# Substitutions in a minibinder against a Bacillus hydrolase

The target, a hydrolase from the Bacillus subtilis group or possibly one domain of it: MIERLPFDIGDTYAFGDGLNDLQMIEYVGTVVAMGNAVPELKEIADFVTKPVDEDGIAYAVKELGLLK

The starting design, a 93-residue minibinder: SNYFSITLIMQKGKLSLSLNMFTGGKSINLFLNADDDDGEKEVKKAFKEAIKIVEEAKKKEGSSKEIDRSLKSLESMNSVMLELLKEMKEEAQ

The two are predicted to dock like this:
């Protein structure tokens, strides 16, 4: 069954590093796991980026085409 | 347990952020909509306050790898939000 969303899911991105993120990330179009994230999150992520200590958020945002 | 979760929604001329973080015994919940002339000011103010909370936790409980990582996450996301907002405003012109 496909649930109707209130907005375009393709415009939604989630970034996380822990198990709590498994629940929230199911409701976004793109899941990004930090390089320092737990293995469980990395397995379901659409993109695994560098650790937060290595500018992983900025790297992911550029690689996903959100910044030039 | 320490964690962070960031949800970013990007639409034409609009940038929304939901940030949830637990670190240093503190819960930080931040929600931003940056879709007006004061968007940069609102982003800077919100992240400055969040960073202050984590820095106070660091002073009280001492330095840790997890608290330092939390500070870097907030600082990095602040910079990314400002850059995203700038590019979105430029594309709207």
């Amino acid at each position: 069954m496909i649930e109707r969303l209130p907005f375009d899911i393709g415009d939604t991105y989630a970034f996380g590093d822990g198990l709590n993120d498994l629940q929230m990330i199911e409701y976004v179009g793109t899941v990004v796991a930090m390089g320092n994230a737990v293995p469980e999150l990395k397995e379901i992520a659409d993109f695994v980026t560098k650790p937060v200590d290595e500018d992983g958020i900025a790297y992911a945002v550029k690689e996903l085409g959100l910044l030039k | 347990s320490n964690y962070f979760s960031i949800t970013l929604i990007m639409q034409k001329g609009k940038l929304s952020l939901s940030l949830n973080m637990f670190t240093g015994g503190k819960s930080i919940n931040l929600f931003l909509n940056a879709d007006d002339d004061d968007g940069e000011k609102e982003v800077k103010k919100a992240f400055k306050e969040a960073i202050k909370i984590v820095e106070e936790a660091k002073k009280k409980e001492g330095s840790s790898k997890e608290i330092d990582r939390s500070l870097k996450s907030l600082e990095s996301m602040n910079s990314v939000m400002l850059e995203l907002l700038k590019e979105m405003k430029e594309e709207a012109q």

The site combines a strand edge with a neighboring, largely nonpolar surface. The binder's first strand pairs with the target through backbone hydrogen bonds to Asp11, Tyr13 and Phe15, while its second helix lies against target Ala58, Val61, Leu66 and Leu67. All structures and binding outcomes here are computed, and none is measured.

Each design is made from the current lead, the best design so far, and compared with it.

## 1. Ser27Glu

Ser27Glu yields a binder predicted to grip the target as firmly as the starting design does. Neither serine nor glutamate at this third-strand position keeps a target contact, so the added charge apparently has little to act on. The lead is unchanged.

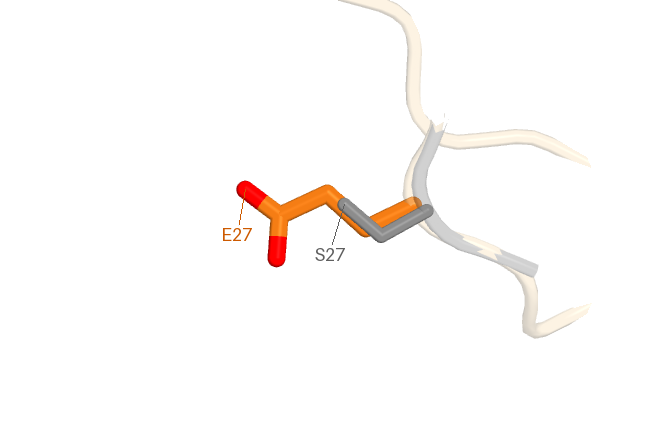
Ser27Glu, with the old side chain gray and the new one orange; target residues, blue in these close-ups, are too distant to appear here. Here and below, any dashes link polar atoms that lie close in one sampled model; some don't hold up in repeat predictions, and the text doesn't count them.

## 2. Glu83Tyr

Glu83Tyr pushes predicted binding downward and is dropped. Both side chains reach from the second helix to target Leu67. Binder Met77 gains contact with target Ile57, but binder Tyr3 leaves target Asn20, and binder Phe4 loses its contact with target Phe15 and its hydrogen bond to Asp17. The bulky ring may shift the binder at the first strand's expense.

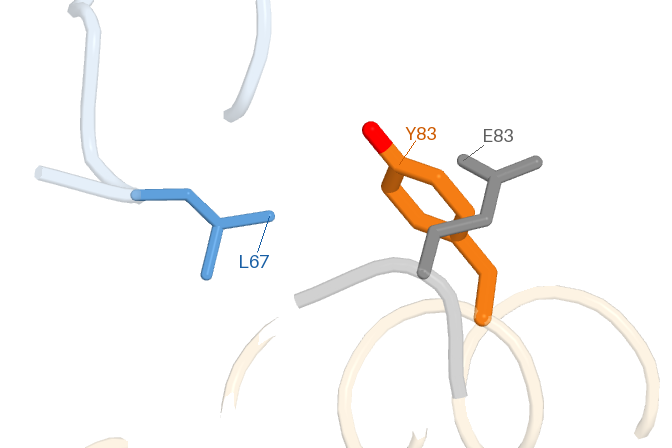
Glu83Tyr beside target Leu67.

## 3. Glu87Phe

For Glu87Phe, the direction of predicted binding is downward. Further along the same helix, glutamate touches target Leu67 and hydrogen-bonds to the backbone of Lys68. Phenylalanine touches both residues but cannot make that bond, a loss that probably outweighs the new contacts elsewhere with target Asp53 and Ile57. Glu87 stays.

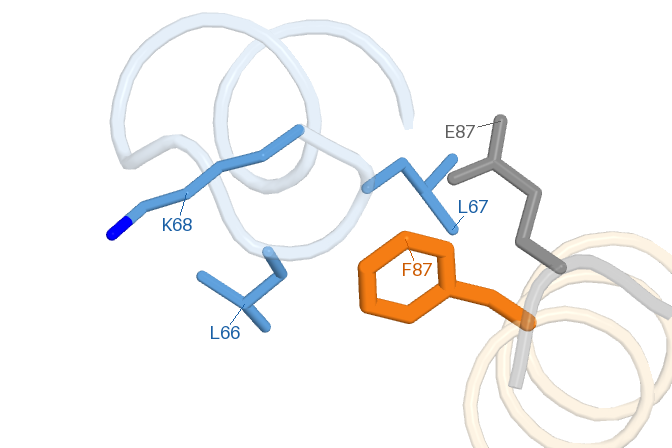
Glu87Phe with target Leu66, Leu67 and Lys68.

## 4. Glu83Gln

Glu83Gln gives a binder expected to hold about as firmly as the current lead. Glutamine has nearly the shape of glutamate and preserves the contact with target Leu67. Together with design 2, this suggests that shape matters more than charge here. The substitution is not adopted.

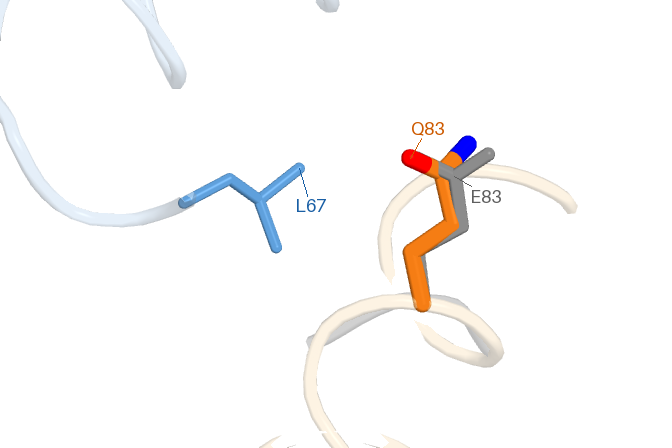
Glu83Gln beside target Leu67.

## 5. Met10Gln

Met10Gln leaves modelled binding essentially level. This first-strand residue keeps its hydrogen bond to target Asp11, which involves only backbone atoms. The more polar glutamine loses methionine's contact with target Leu66, at little apparent cost. The lead keeps methionine.

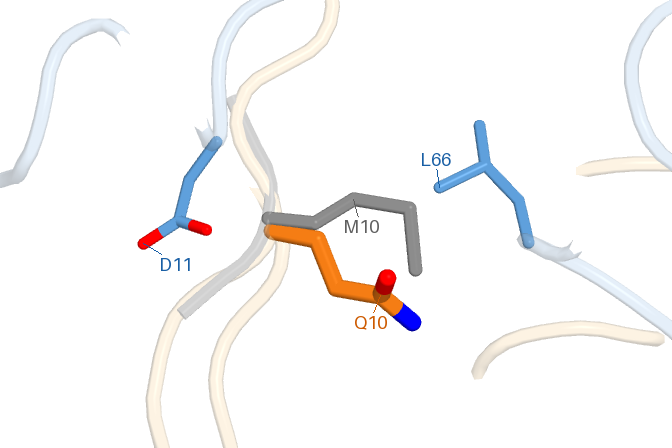
Met10Gln with target Asp11 and Leu66.

## 6. Ser5Ile + Leu84Gln

With Ser5Ile + Leu84Gln, predicted binding falls steeply, and the pair is discarded. In the lead, first-strand Ser5 hydrogen-bonds to target Asp21, and helical Leu84 rests against target Leu66 and Leu67. Isoleucine lacks the hydroxyl, and glutamine brings a polar group to a nonpolar patch. Either or both could be responsible, and the complex is too uncertain for new contacts to be read.

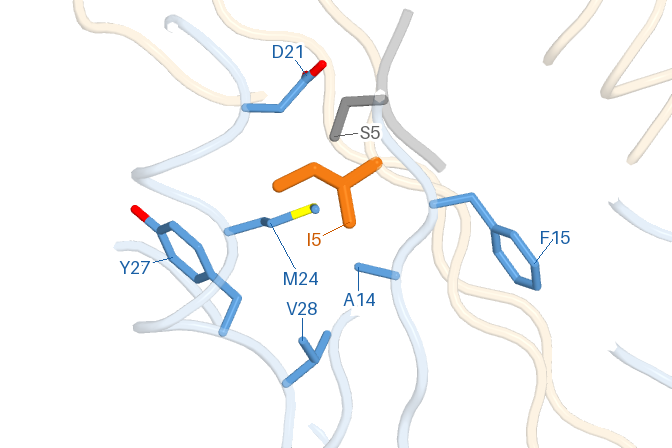
Ser5Ile with target Ala14, Phe15, Asp21, Met24, Tyr27 and Val28.

## 7. Val80Tyr

Val80Tyr yields a binder predicted to grip far less firmly than the current lead. Valine on the second helix fits against target Ala58 and Val61, whereas the tyrosine design finds no reliable placement. A large ring probably cannot fit where helix meets helix so closely. Val80 is retained.

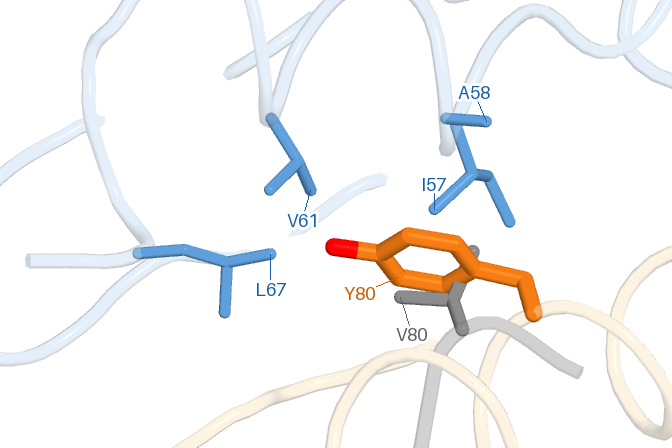
Val80Tyr with target Ile57, Ala58, Val61 and Leu67.

## 8. Met10Lys

Met10Lys pushes predicted binding upward and becomes the current lead. Lysine keeps the backbone bond to target Asp11 and, unlike glutamine, the contact with Leu66. Its long hydrocarbon stem can stand in for methionine, and its charge may suit this acidic target. Elsewhere, binder Lys72 gains a salt bridge to target Asp55 while binder Phe4 leaves target Phe15, so the benefit need not be purely local.

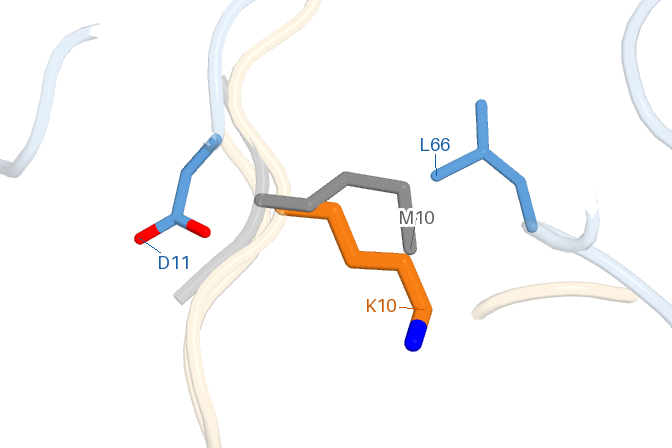
Met10Lys with target Asp11 and Leu66.

## 9. Ile9Ala

For Ile9Ala, predicted binding shows no clear movement. Even alanine at this first-strand position touches target Phe7 and Thr12. Binder Lys14 and Ser16 also reach Phe7, and binder Leu8 meets target Phe15, but the Lys72 salt bridge disappears. Isoleucine's bulk seems dispensable, though it remains in the lead.

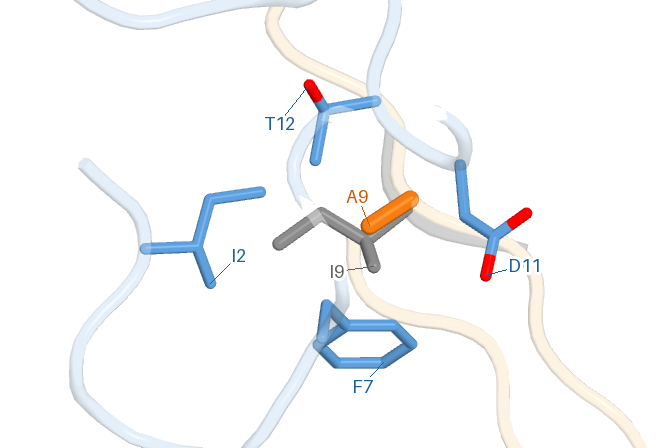
Ile9Ala with target Ile2, Phe7, Asp11 and Thr12.

## 10. Ser18Glu + Leu84Met

Ser18Glu + Leu84Met gives a binder expected to hold more firmly than the current lead, and both substitutions are carried forward. Position 18, on the second strand, has no lasting target contact before or after. Met84 covers target Leu66 and Leu67, as leucine does.

Binder Lys10 now hydrogen-bonds to the backbone of target Leu66, and binder Leu8 and Ile9 gain contacts with target Phe15 and Asp11, respectively, although binder Ser5 loses its bond to target Asp21. Flexible methionine may let the strand settle better, but neither substitution is tested alone, so neither can take the credit.

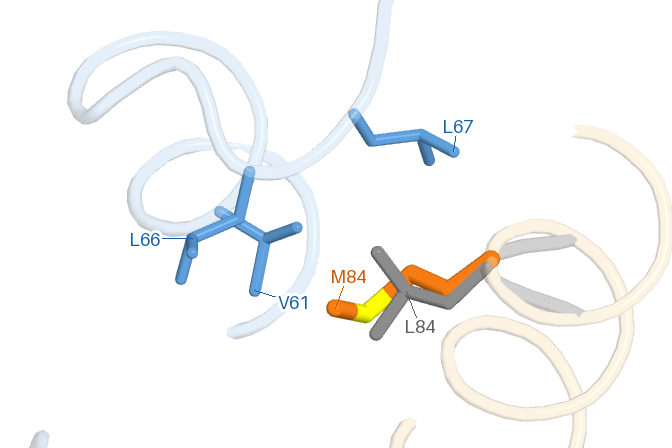
Leu84Met with target Val61, Leu66 and Leu67.

## 11. Asn33His

Asn33His moves modelled binding neither up nor down appreciably. Like position 27, this third-strand position makes no persistent target contact with either side chain, which likely explains its tolerance. The lead keeps asparagine.

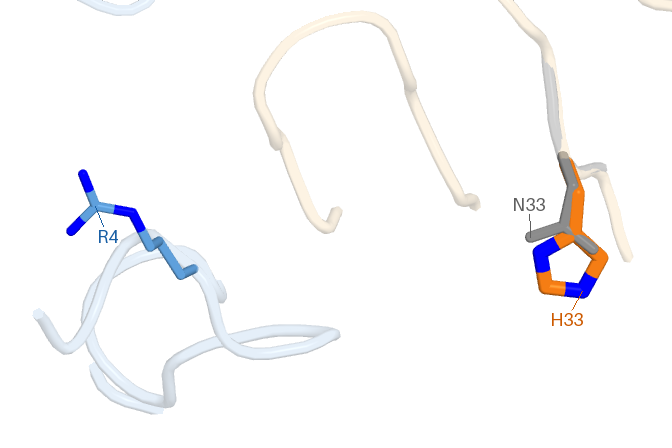
Asn33His near target Arg4.

## 12. Ser5Trp

With Ser5Trp, predicted binding stays about level. Serine now only grazes target Phe15, Asp21 and Met24, whereas tryptophan spreads across Ala14, Gly16, Asp21, Met24, Ile25 and Leu41. Binder Phe4 also gains contact with target Phe15 and hydrogen bonding to Asp17. There is evidently room for a large ring, but the contacts do not explain why it brings no gain. It is not adopted.

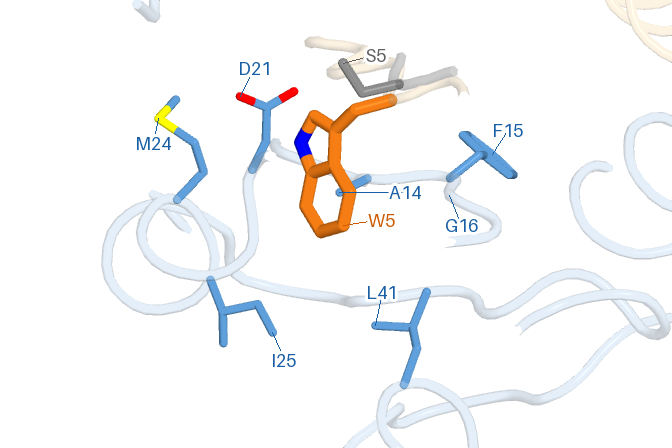
Ser5Trp with target Ala14, Gly16, Asp21, Met24, Ile25 and Leu41.

## 13. Ser16Tyr

Ser16Tyr yields a binder predicted to grip less firmly than the current lead. Serine on the second strand makes no regular target contact, while tyrosine reaches target Ile2, as binder Thr7 and Ile9 now do. However, binder Gln11 loses its hydrogen bond to the backbone of target Pro6, and binder Phe4 leaves target Gly16. The new packing may displace more useful interactions. Ser16 stays.

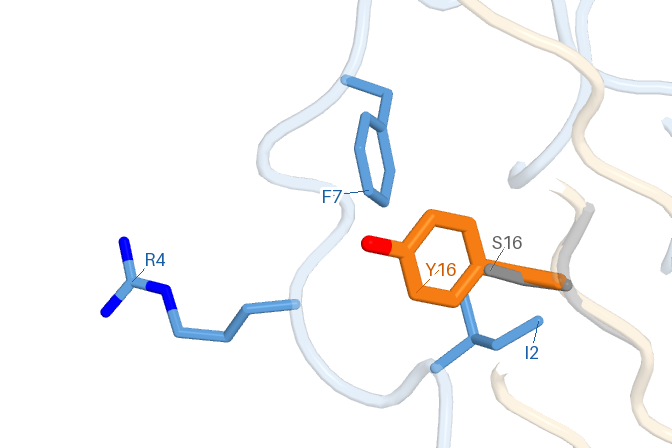
Ser16Tyr with target Ile2, Arg4 and Phe7.

## 14. Ile6Met

Ile6Met leaves expected binding about where it is. Methionine preserves the first strand's backbone bond and packing with target Phe15, and extends to Ile57. Meanwhile binder Phe4 leaves target Gly16 and Asp17, and binder Leu8 leaves target Phe15, so gains and losses plausibly cancel. The lead is unchanged.

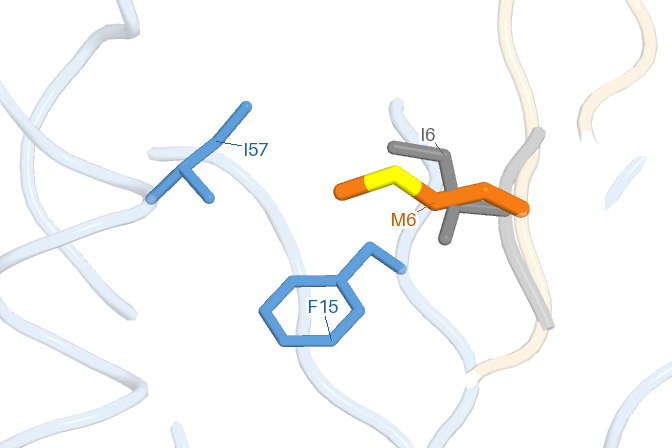
Ile6Met with target Phe15 and Ile57.

## 15. Met84Phe

For Met84Phe, the direction of predicted binding is downward. The ring retains target Leu66 and Leu67 and adds Val61, and binder Arg69 forms a salt bridge to target Asp53. Yet the first-strand contacts gained in design 10, at binder Leu8, Ile9 and Lys10, are lost. A rigid ring may crowd a patch that accommodates leucine and methionine. Met84 is retained.

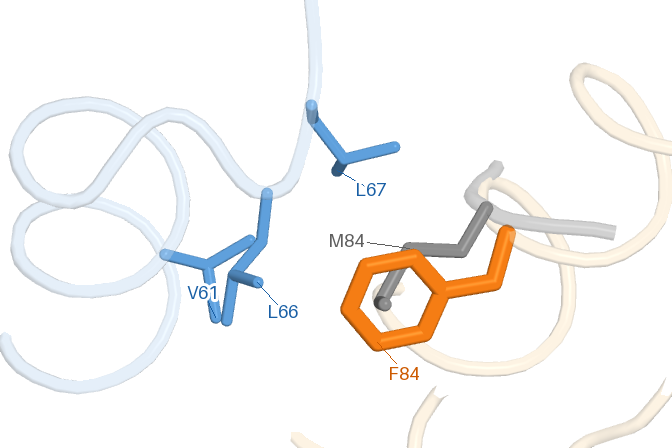
Met84Phe with target Val61, Leu66 and Leu67.

## 16. Leu8Lys

Leu8Lys gives a binder expected to hold less firmly than the current lead, and is dropped. Leucine bonds through its backbone to target Tyr13 and rests on Phe15. Lysine instead pairs with target Asp11 and engages Leu66, the partners of binder Lys10 in the lead. The binder shifts: its Ile6 loses the backbone bond to target Phe15, and its Tyr3 reaches target Ala14, Asp21 and Met24. The strand appears to slip in register, perhaps because a charged residue suits the surface at Phe15 poorly.

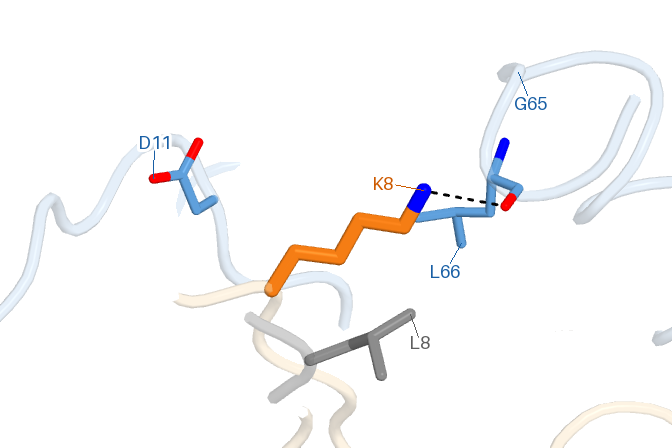
Leu8Lys with target Asp11, Gly65 and Leu66, the old binder being superimposed on the new pose.

## 17. Gln11Arg

Gln11Arg leaves modelled binding effectively unchanged. Both residues at this first-strand position hydrogen-bond to the backbone of target Pro6 and touch Phe7. Either long, polar side chain seems able to do the job, and the lead keeps glutamine.

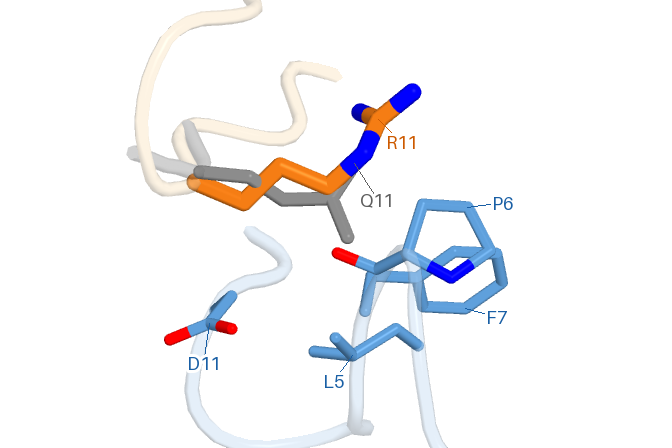
Gln11Arg with target Leu5, Pro6, Phe7 and Asp11.

## What the target asks of a binder

The best overall is design 10, which carries Met10Lys + Ser18Glu + Leu84Met. It has a confidently modelled interface and is predicted to bind far better than the starting design.

Its sequence: SNYFSITLIKQKGKLSLELNMFTGGKSINLFLNADDDDGEKEVKKAFKEAIKIVEEAKKKEGSSKEIDRSLKSLESMNSVMLEMLKEMKEEAQ

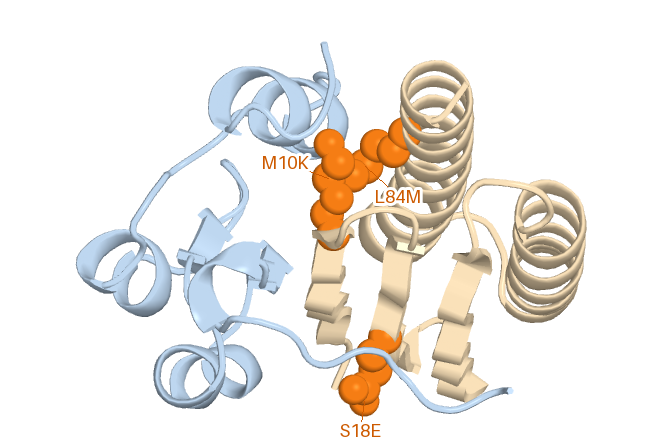
The final complex, with the target pale blue, the binder pale orange and the side chains that differ from the start as orange spheres.

The predictions favor a first strand held in register, with binder positions 6, 8 and 10 bonded to the backbone of target Phe15, Tyr13 and Asp11. They support isoleucine or methionine at 6, leucine at 8, lysine at 10, and a long hydrogen-bond donor at 11. Binder Tyr3, Phe4, Arg69 and Lys72 extend the interface but are not themselves varied.

On the second helix, the predictions favor compact valine at 80 against target Ala58 and Val61, and a nonpolar, nonaromatic residue at 84 against target Leu66 and Leu67, methionine in the best design. Glutamate or glutamine suits 83, and glutamate at 87 supplies a bond to the backbone of target Lys68.

Binder positions 5, 9, 27 and 33 tolerate the single substitutions tried. The computed results argue against lysine at 8, the Ser5Ile + Leu84Gln pair, and the aromatic rings tried at 16, 83, 84, 87 and especially 80. Against this target, added contacts are no guarantee of better predicted binding, particularly when they come at the cost of the paired strand.